Q: Ribosome-binding factor A, a bacterial protein that helps the small ribosomal subunit mature, has a loop phenylalanine that faces an 88-residue helical minibinder. What surrounds it?

The target is: MKRQRARRLGELLKKEISDIILREVKDPRIGFISVTDVEVSNDLRHAKVFVSVYGDEKERKETMEGLEKATGYIRKLIGERVKVYYTPEILFRYDDSLEHGARINELLKKVKEEEESDREEG

The starting binder is: SEERRRERDHIIFEAAIFLYFYALRRAGLVEPGSPEAPFAAAAYEAGRDEPTPEQVREAIEFLRESFGDRFAPAIRVLEALLRELEAQ

Folding the sequences together gives this model.
């Protein structure tokens, strides 16, 4: 039961944190990133947020520093958006396991699919 | 709807990532062995059907309006790509 709740919360947090980073965090050090996964502890008190950074080592370092600085702000916004007993503590981790080619192909496919859907609807 | 707008913004941002690396590779601006080289190679291969000028304009507009100067260097690269595509 807690494992299932932790997985569900992780999926919800992935969406909410991605949106918060995109729309609410204005730190110029944060470059091109994707939130790739969120692992929530079984007691629901901690969340590891894995990010992929598209760029060189300097851009990666600066992005991770910007996210670390914004952690308290991001956690605050999570508490306002997500109704949980305890807002998990947030820890950002660089995701070095992403296969670059596969990720780019997935981004391209999503874009092409959305364009076809919009064209058919109107 | 706000959820639909949020979803679309994420897709456009992801498209901008793809287009940036495609443009870098197309322009020969990627150093071999650099950390970005695998991204750029993958983007160039995936873009064999070539991006449209409309896609590039949308990405430029989104980055400029959403982030101000944060992505100014990337926007310059995308603007160069746009000029090449429009010259065809």
């Amino acid at each position: 039961m807690k494992r299932q709740r932790a997985r569900r919360l992780g999926e919800l947090l992935k969406k909410e944190i991605s949106d918060i980073i995109l729309r609410e965090v204005k730190d110029p050090r944060i470059g091109f990133i994707s939130v790739t996964d969120v692992e929530v502890s079984n007691d629901l008190r901690h969340a590891k947020v894995f990010v992929s950074v598209y760029g060189d080592e300097k851009e990666r370092k600066e992005t991770m520093e910007g996210l670390e600085k914004a952690t308290g702000y991001i956690r605050k916004l999570i508490g306002e958006r997500v109704k949980v007993y305890y807002t998990p503590e947030i820890l950002f981790r660089y995701d070095d396991s992403l296969e670059h080619g596969a990720r780019i192909n997935e981004l391209l496919k999503k874009v092409k699919e959305e364009e076809e859907s919009d064209r058919e609807e109107g | 709807s706000e959820e639909r707008r949020r979803e679309r913004d994420h897709i456009i941002f992801e498209a901008a990532i793809f287009l940036y690396f495609y443009a870098l590779r197309r322009a020969g601006l990627v150093e071999p062995g650099s950390p970005e080289a695998p991204f750029a190679a993958a983007a160039y291969e995936a873009g064999r059907d070539e991006p449209t000028p409309e896609q590039v304009r949308e990405a430029i507009e989104f980055l400029r309006e959403s982030f101000g100067d944060r992505f100014a260097p990337a926007i310059r690269v995308l603007e160069a790509l746009l000029r090449e595509l429009e010259a065809q």

A: That is target Phe32, enclosed by binder Phe13, Ile17, Tyr20, Leu63, Phe71 and Ala74. The binder also reaches the target's charged helix around Asp19 and Arg23, its Tyr54 loop, and its helix carrying Ile104, Leu107 and Val111. All structures and binding effects here are computed, not measured.

Q: With the start as the incumbent, how is R6E predicted to affect complex formation?

A: It is predicted to be disfavoured. Arg6, in the binder's first helix, forms salt bridges with target Glu16 and Asp19, although it also lies near target Arg81. Glutamate probably turns those bridges into repulsion, and the design has no reliable placement.

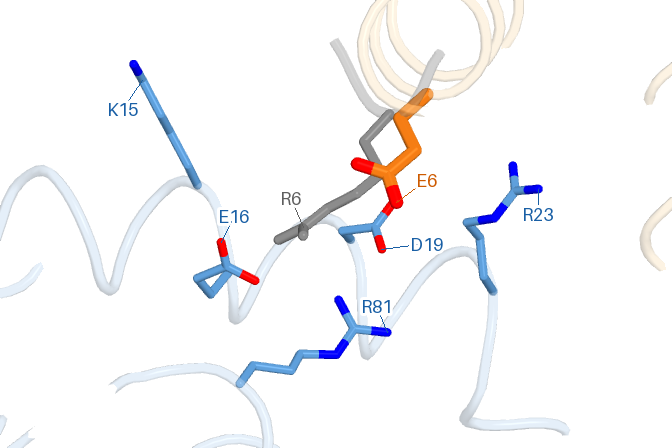
R6E near target Glu16, Asp19 and Arg81, with the old side chain gray, the new one orange and target residues blue. The close-ups each come from a single predicted structure, whose polar contacts are dashed; a bond that most other predictions lack is treated as absent in the text.

Q: Is D9K expected to enhance or reduce affinity?

A: It is expected to reduce it. Binder Asp9, a turn further along, pairs with target Arg23. Lysine would put two positive charges together, which may be why the model finds no convincing complex.

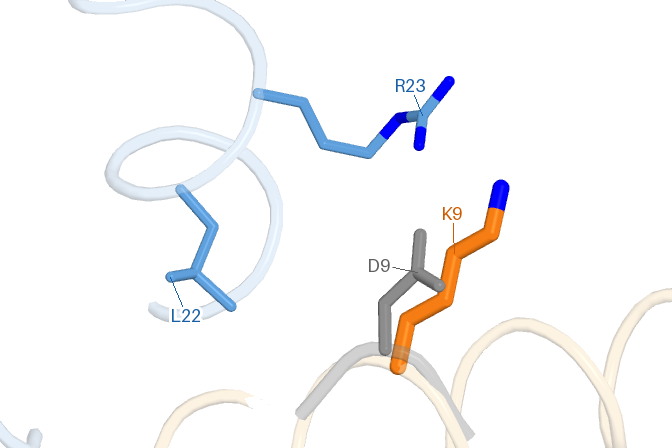
D9K beside target Leu22 and Arg23.

Q: Should I11Y/A42W increase affinity?

A: No, a decrease is expected. Ile11 in the binder's first helix rests against target Val111 and Glu114, and Ala42 in its second against target Gly101 and Ile104. Large rings may crowd that target helix, but the pose is uncertain and neither substitution can be blamed alone.

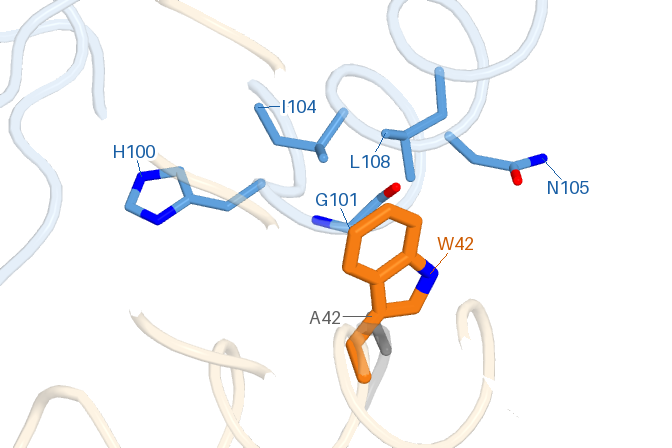
A42W with target Gly101, Ile104 and Leu108.

Q: Is F13D/A46T an improvement or a regression over the incumbent?

A: A large predicted regression, with no dependable pose. Binder Phe13 lies against target Leu22 and Phe32, while Ala46, in the binder's second helix, only grazes target Asn105 and Leu108. Putting a charge on a hydrophobic patch seems the likelier cause, though the substitutions come together.

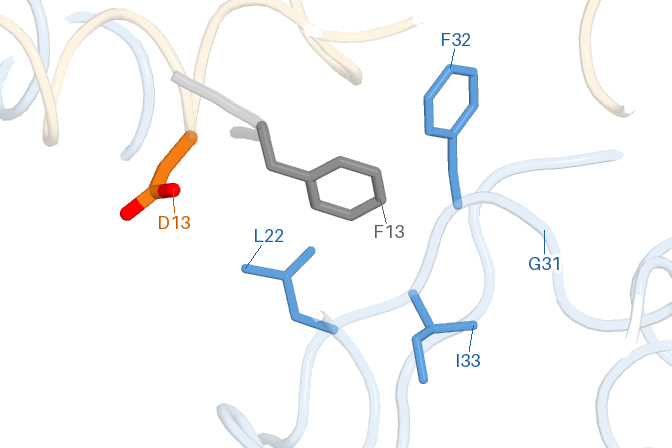
F13D laid onto the earlier design's pose, with target Leu22 and Phe32.

Q: What does I17L/F18Y do to affinity?

A: It lowers predicted affinity. In the binder's first helix, Ile17 fits among target Phe32, Tyr54 and Leu107, and Phe18 meets target Leu108. Altered branching or an added hydroxyl could upset this nonpolar fit, but the new pose is too uncertain to tell.

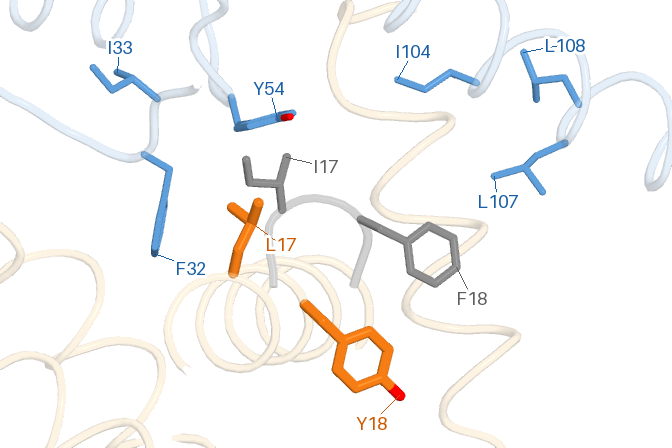
I17L/F18Y with target Phe32, Tyr54, Leu107 and Leu108.

Q: What is the prediction for complex formation with F13Y/E36Q/F67P?

A: It is predicted to be strongly favoured, and this design becomes the incumbent. Binder Tyr13 keeps the contacts with target Leu22 and Phe32 and adds a hydrogen bond to the backbone of target Ile33. In the binder's second helix, Gln36 removes a negative charge near target Asp56 and touches target Gly55.

Binder loop residue 67 moves from target Leu22 to Arg23, Glu24 and Lys26 on becoming proline. Meanwhile binder Phe62 reaches Leu22, and binder Glu65 pairs with Arg23. Any of the three substitutions could contribute.

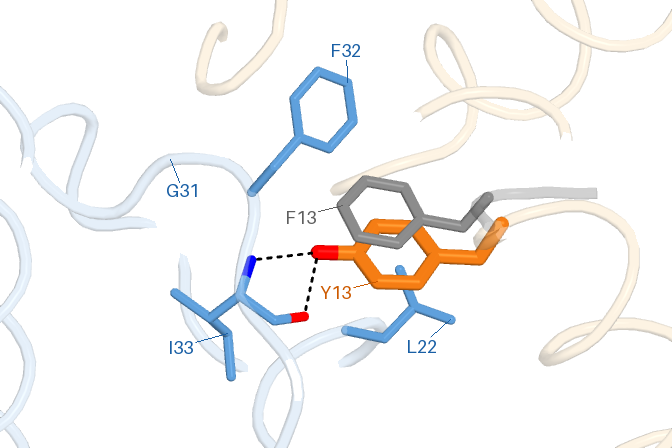
F13Y with target Leu22, Phe32 and Ile33.

Q: Would F21L be affinity-enhancing or affinity-reducing?

A: It is expected to be enhancing, and is carried forward. Leu21, in the binder's first helix, contacts target Tyr54 as phenylalanine does. Binder Phe18 gains target Leu107 and Val111, although the salt bridge from binder Glu65 goes. The smaller side chain may let the helix settle better against the target.

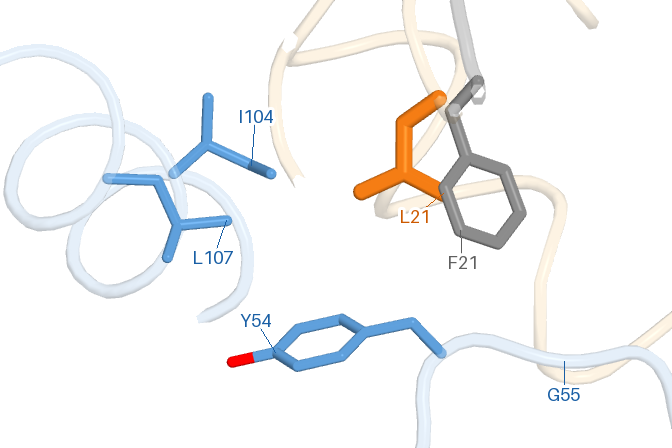
F21L with target Tyr54, Ile104 and Leu107.

Q: Is I17V expected to increase affinity?

A: No, a decrease is expected. Binder Val17 still touches target Phe32 and Tyr54 but no longer reaches Leu107, and binder Phe18 loses target Val111. Isoleucine's extra carbon apparently helps span the gap between the target's loops and its helix.

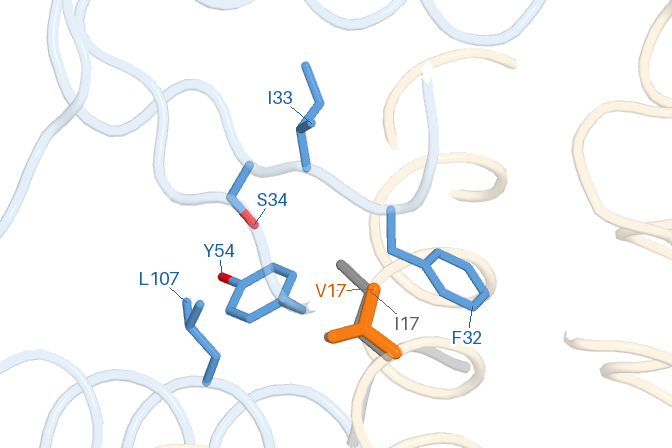
I17V with target Phe32, Tyr54 and Leu107.

Q: Does R70L improve on the incumbent or fall behind it?

A: It falls far behind in predicted binding. Arg70, in the binder's fourth helix, hydrogen-bonds to the target backbone at Ile21, Val25 and Ile30 and lies along Lys26 and Asp27. Leucine touches only target Pro28. Its side chain cannot donate hydrogen bonds, so an anchor on this loop is probably lost.

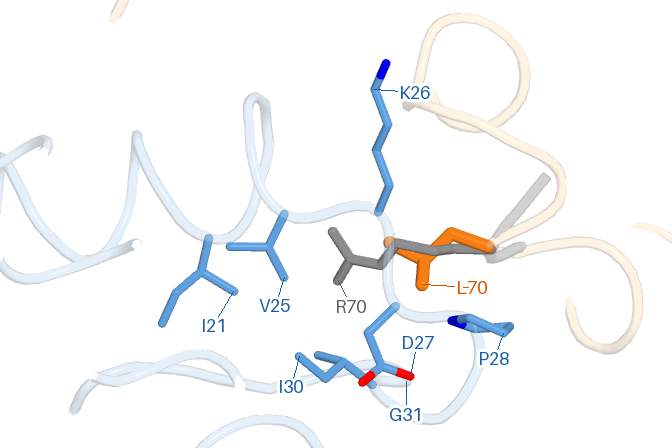
R70L with target Ile21, Val25, Pro28 and Ile30.

Q: How does Q36S/P38L/F71L change affinity?

A: It lowers predicted affinity sharply. At binder position 36, serine moves the backbone hydrogen bond from target Tyr54 to Gly55 and loses Asp56. Nearby, binder residue 38 trades target His100 for Ile104, while Leu71 in the binder's fourth helix keeps target Phe32. Binder Ile11 also loses target Lys110, Glu113 and Glu114, suggesting a wider disturbance that cannot be assigned to one substitution.

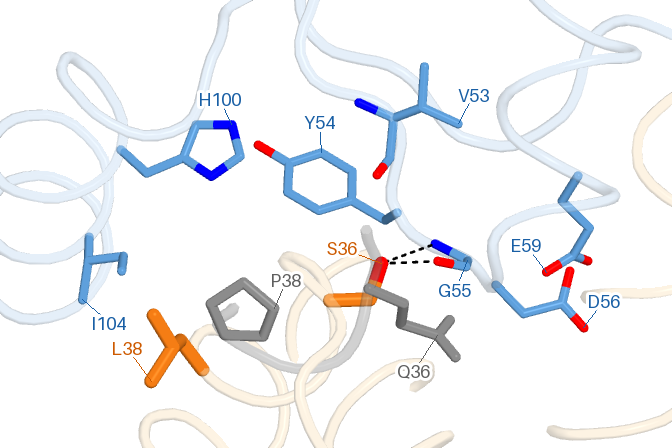
Q36S/P38L with target Tyr54, Gly55, His100 and Ile104.

Q: What should L63Q do to complex formation?

A: It is predicted to leave it about the same, so the incumbent stays. Both leucine and glutamine touch target Phe32 from the binder's third helix, and binder His10 gains a hydrogen bond to target Asp19. This spot beside the ring seems to tolerate a neutral polar group.

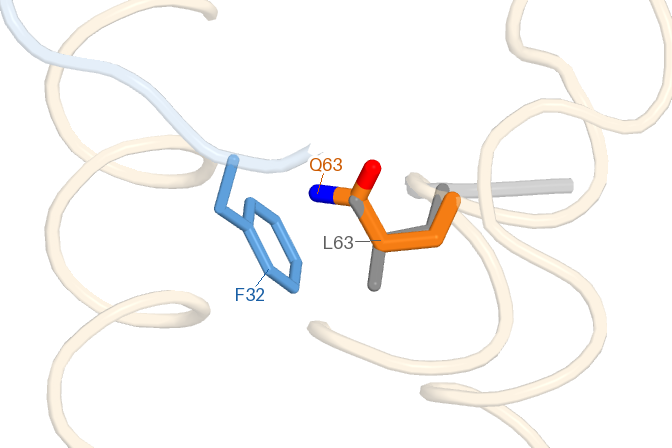
L63Q beside target Phe32.

Q: Is I11Y/A43K likely to enhance affinity or reduce it?

A: A large reduction is expected. In the incumbent, Ile11 contacts target Lys110, Glu113 and Glu114, and second-helix Ala43 contacts target Ile104. Neither replacement holds a consistent contact, the binder shifts, and its Glu14 and Ala15 lose contacts with the same target helix. Excess bulk is a plausible cause. Both designs with Tyr11 fare worse, but neither isolates it.

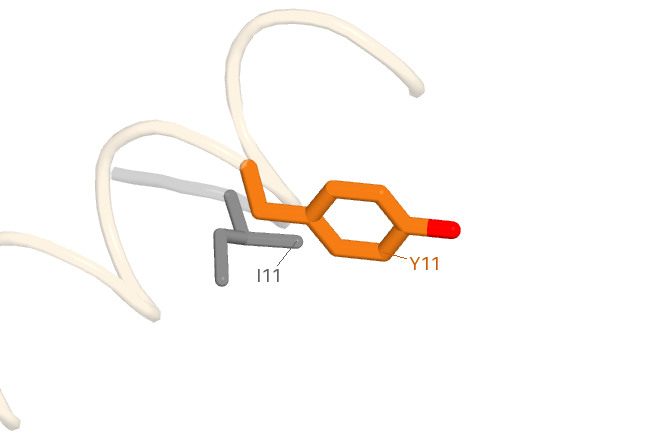
I11Y, with the old binder laid onto the new pose and no target residue near enough to draw.

Q: Is an increase in affinity expected from Y13P/E58K?

A: No, a large decrease is expected, and no trustworthy pose emerges. Proline removes binder Tyr13's ring and its hydrogen bond to target Ile33, and may distort the first helix. Glu58, in the binder's third helix, sits near target Glu114 and Asp118, so lysine looks suitable there, but any benefit is hidden in this pair.

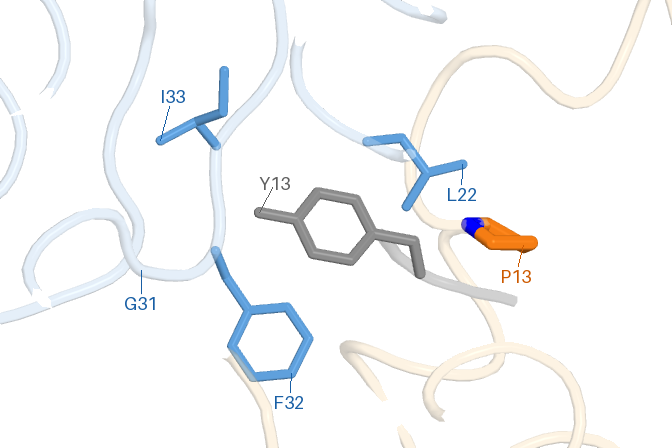
Y13P with target Leu22, Phe32 and Ile33.

Q: For binding, is Y13N/I17V an improvement or a regression?

A: A large predicted regression. Binder Asn13 only brushes target Leu22, Phe32 and Ile33, without tyrosine's hydrogen bond, and Val17 again misses target Leu107. Since I17V alone costs less, losing the ring probably adds to the damage.

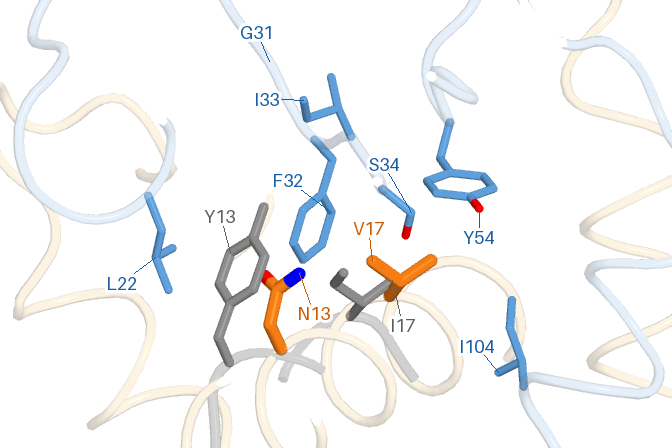
Y13N/I17V with target Leu22, Phe32, Ile33 and Tyr54.

Q: What does Y20N/S66R do to affinity?

A: It raises predicted affinity, and both substitutions join the incumbent. Asn20 in the binder's first helix keeps tyrosine's contact with target Phe32. In the binder's loop, Arg66 lies against target Leu22, which serine hardly reaches, though it brings a positive charge near target Arg23. Binder His10 gains a hydrogen bond to target Asp19, and binder Ile11 gains target Val111. The added packing may outweigh the repulsion, but the two substitutions' shares are unknown.

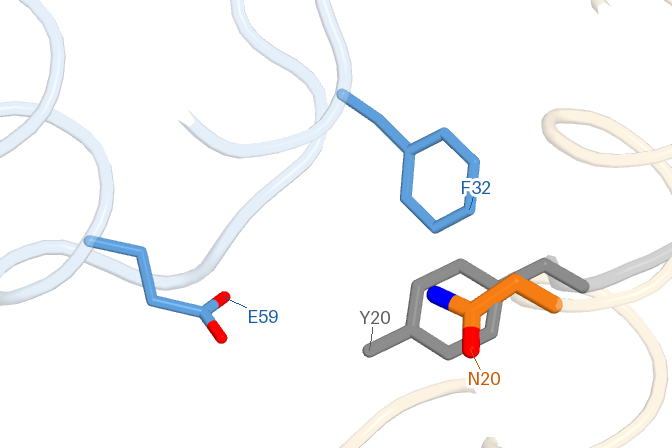
Y20N with target Phe32 and Glu59.

Q: How is complex formation predicted to respond to F39A/R70D?

A: It is predicted to be strongly disfavoured, with no credible placement. Phe39, in the binder's second helix, contacts target Tyr54, His100, Arg103 and Ile104, a space alanine could hardly fill. Binder Arg70 bonds to the target backbone at Ile21, Val25, Ile30 and Gly31, whose carbonyls would suit aspartate poorly. Either loss could be serious.

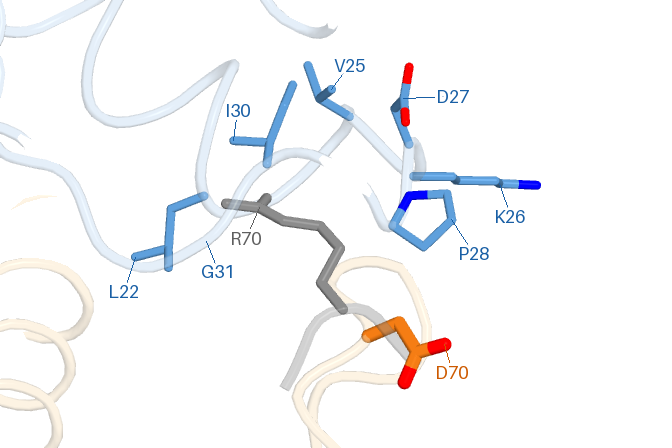
R70D laid onto the earlier design's pose, with target Val25, Asp27, Ile30 and Gly31.

Q: Which design ranks best overall?

A: The one carrying F13Y/Y20N/F21L/E36Q/S66R/F67P. Its predicted binding is far better than the start's, and its interface is modelled with confidence.

Its sequence is: SEERRRERDHIIYEAAIFLNLYALRRAGLVEPGSPQAPFAAAAYEAGRDEPTPEQVREAIEFLRERPGDRFAPAIRVLEALLRELEAQ

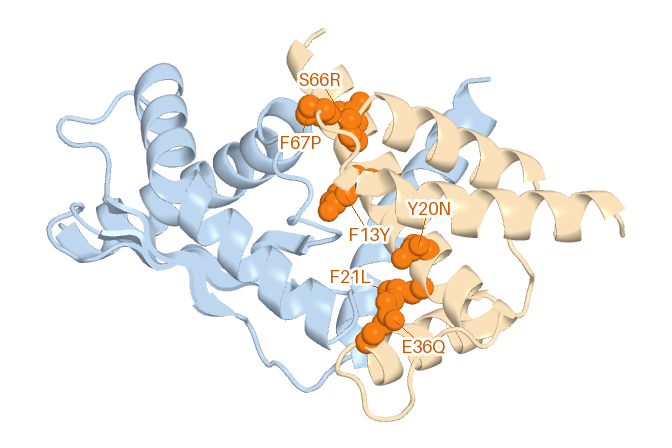
The whole final complex, with the target pale blue, the binder pale orange and side chains that differ from the start as orange spheres.

Q: What does this target want from a binder?

A: The predictions favour hydrophobic cover for target Leu22, Phe32 and Tyr54. On the binder, that means an aromatic ring at 13, tyrosine in the best design, with isoleucine at 17 and leucine over phenylalanine at 21. They also favour Arg70 to bond with the target's loop backbone, and Arg6 and Asp9 to complement its charged helix. Binder Asn20, Gln36, Phe39, Arg66 and Pro67 have support only from combined substitutions, while position 63 accepts leucine or glutamine.

The predictions go against reversing the binder's charges at 6 and 9, shortening 17 and replacing Arg70. With less certainty about the individual cause, they also go against losing the ring at 13 and adding bulk at 11, 42 or 43, where the binder meets the target's helix.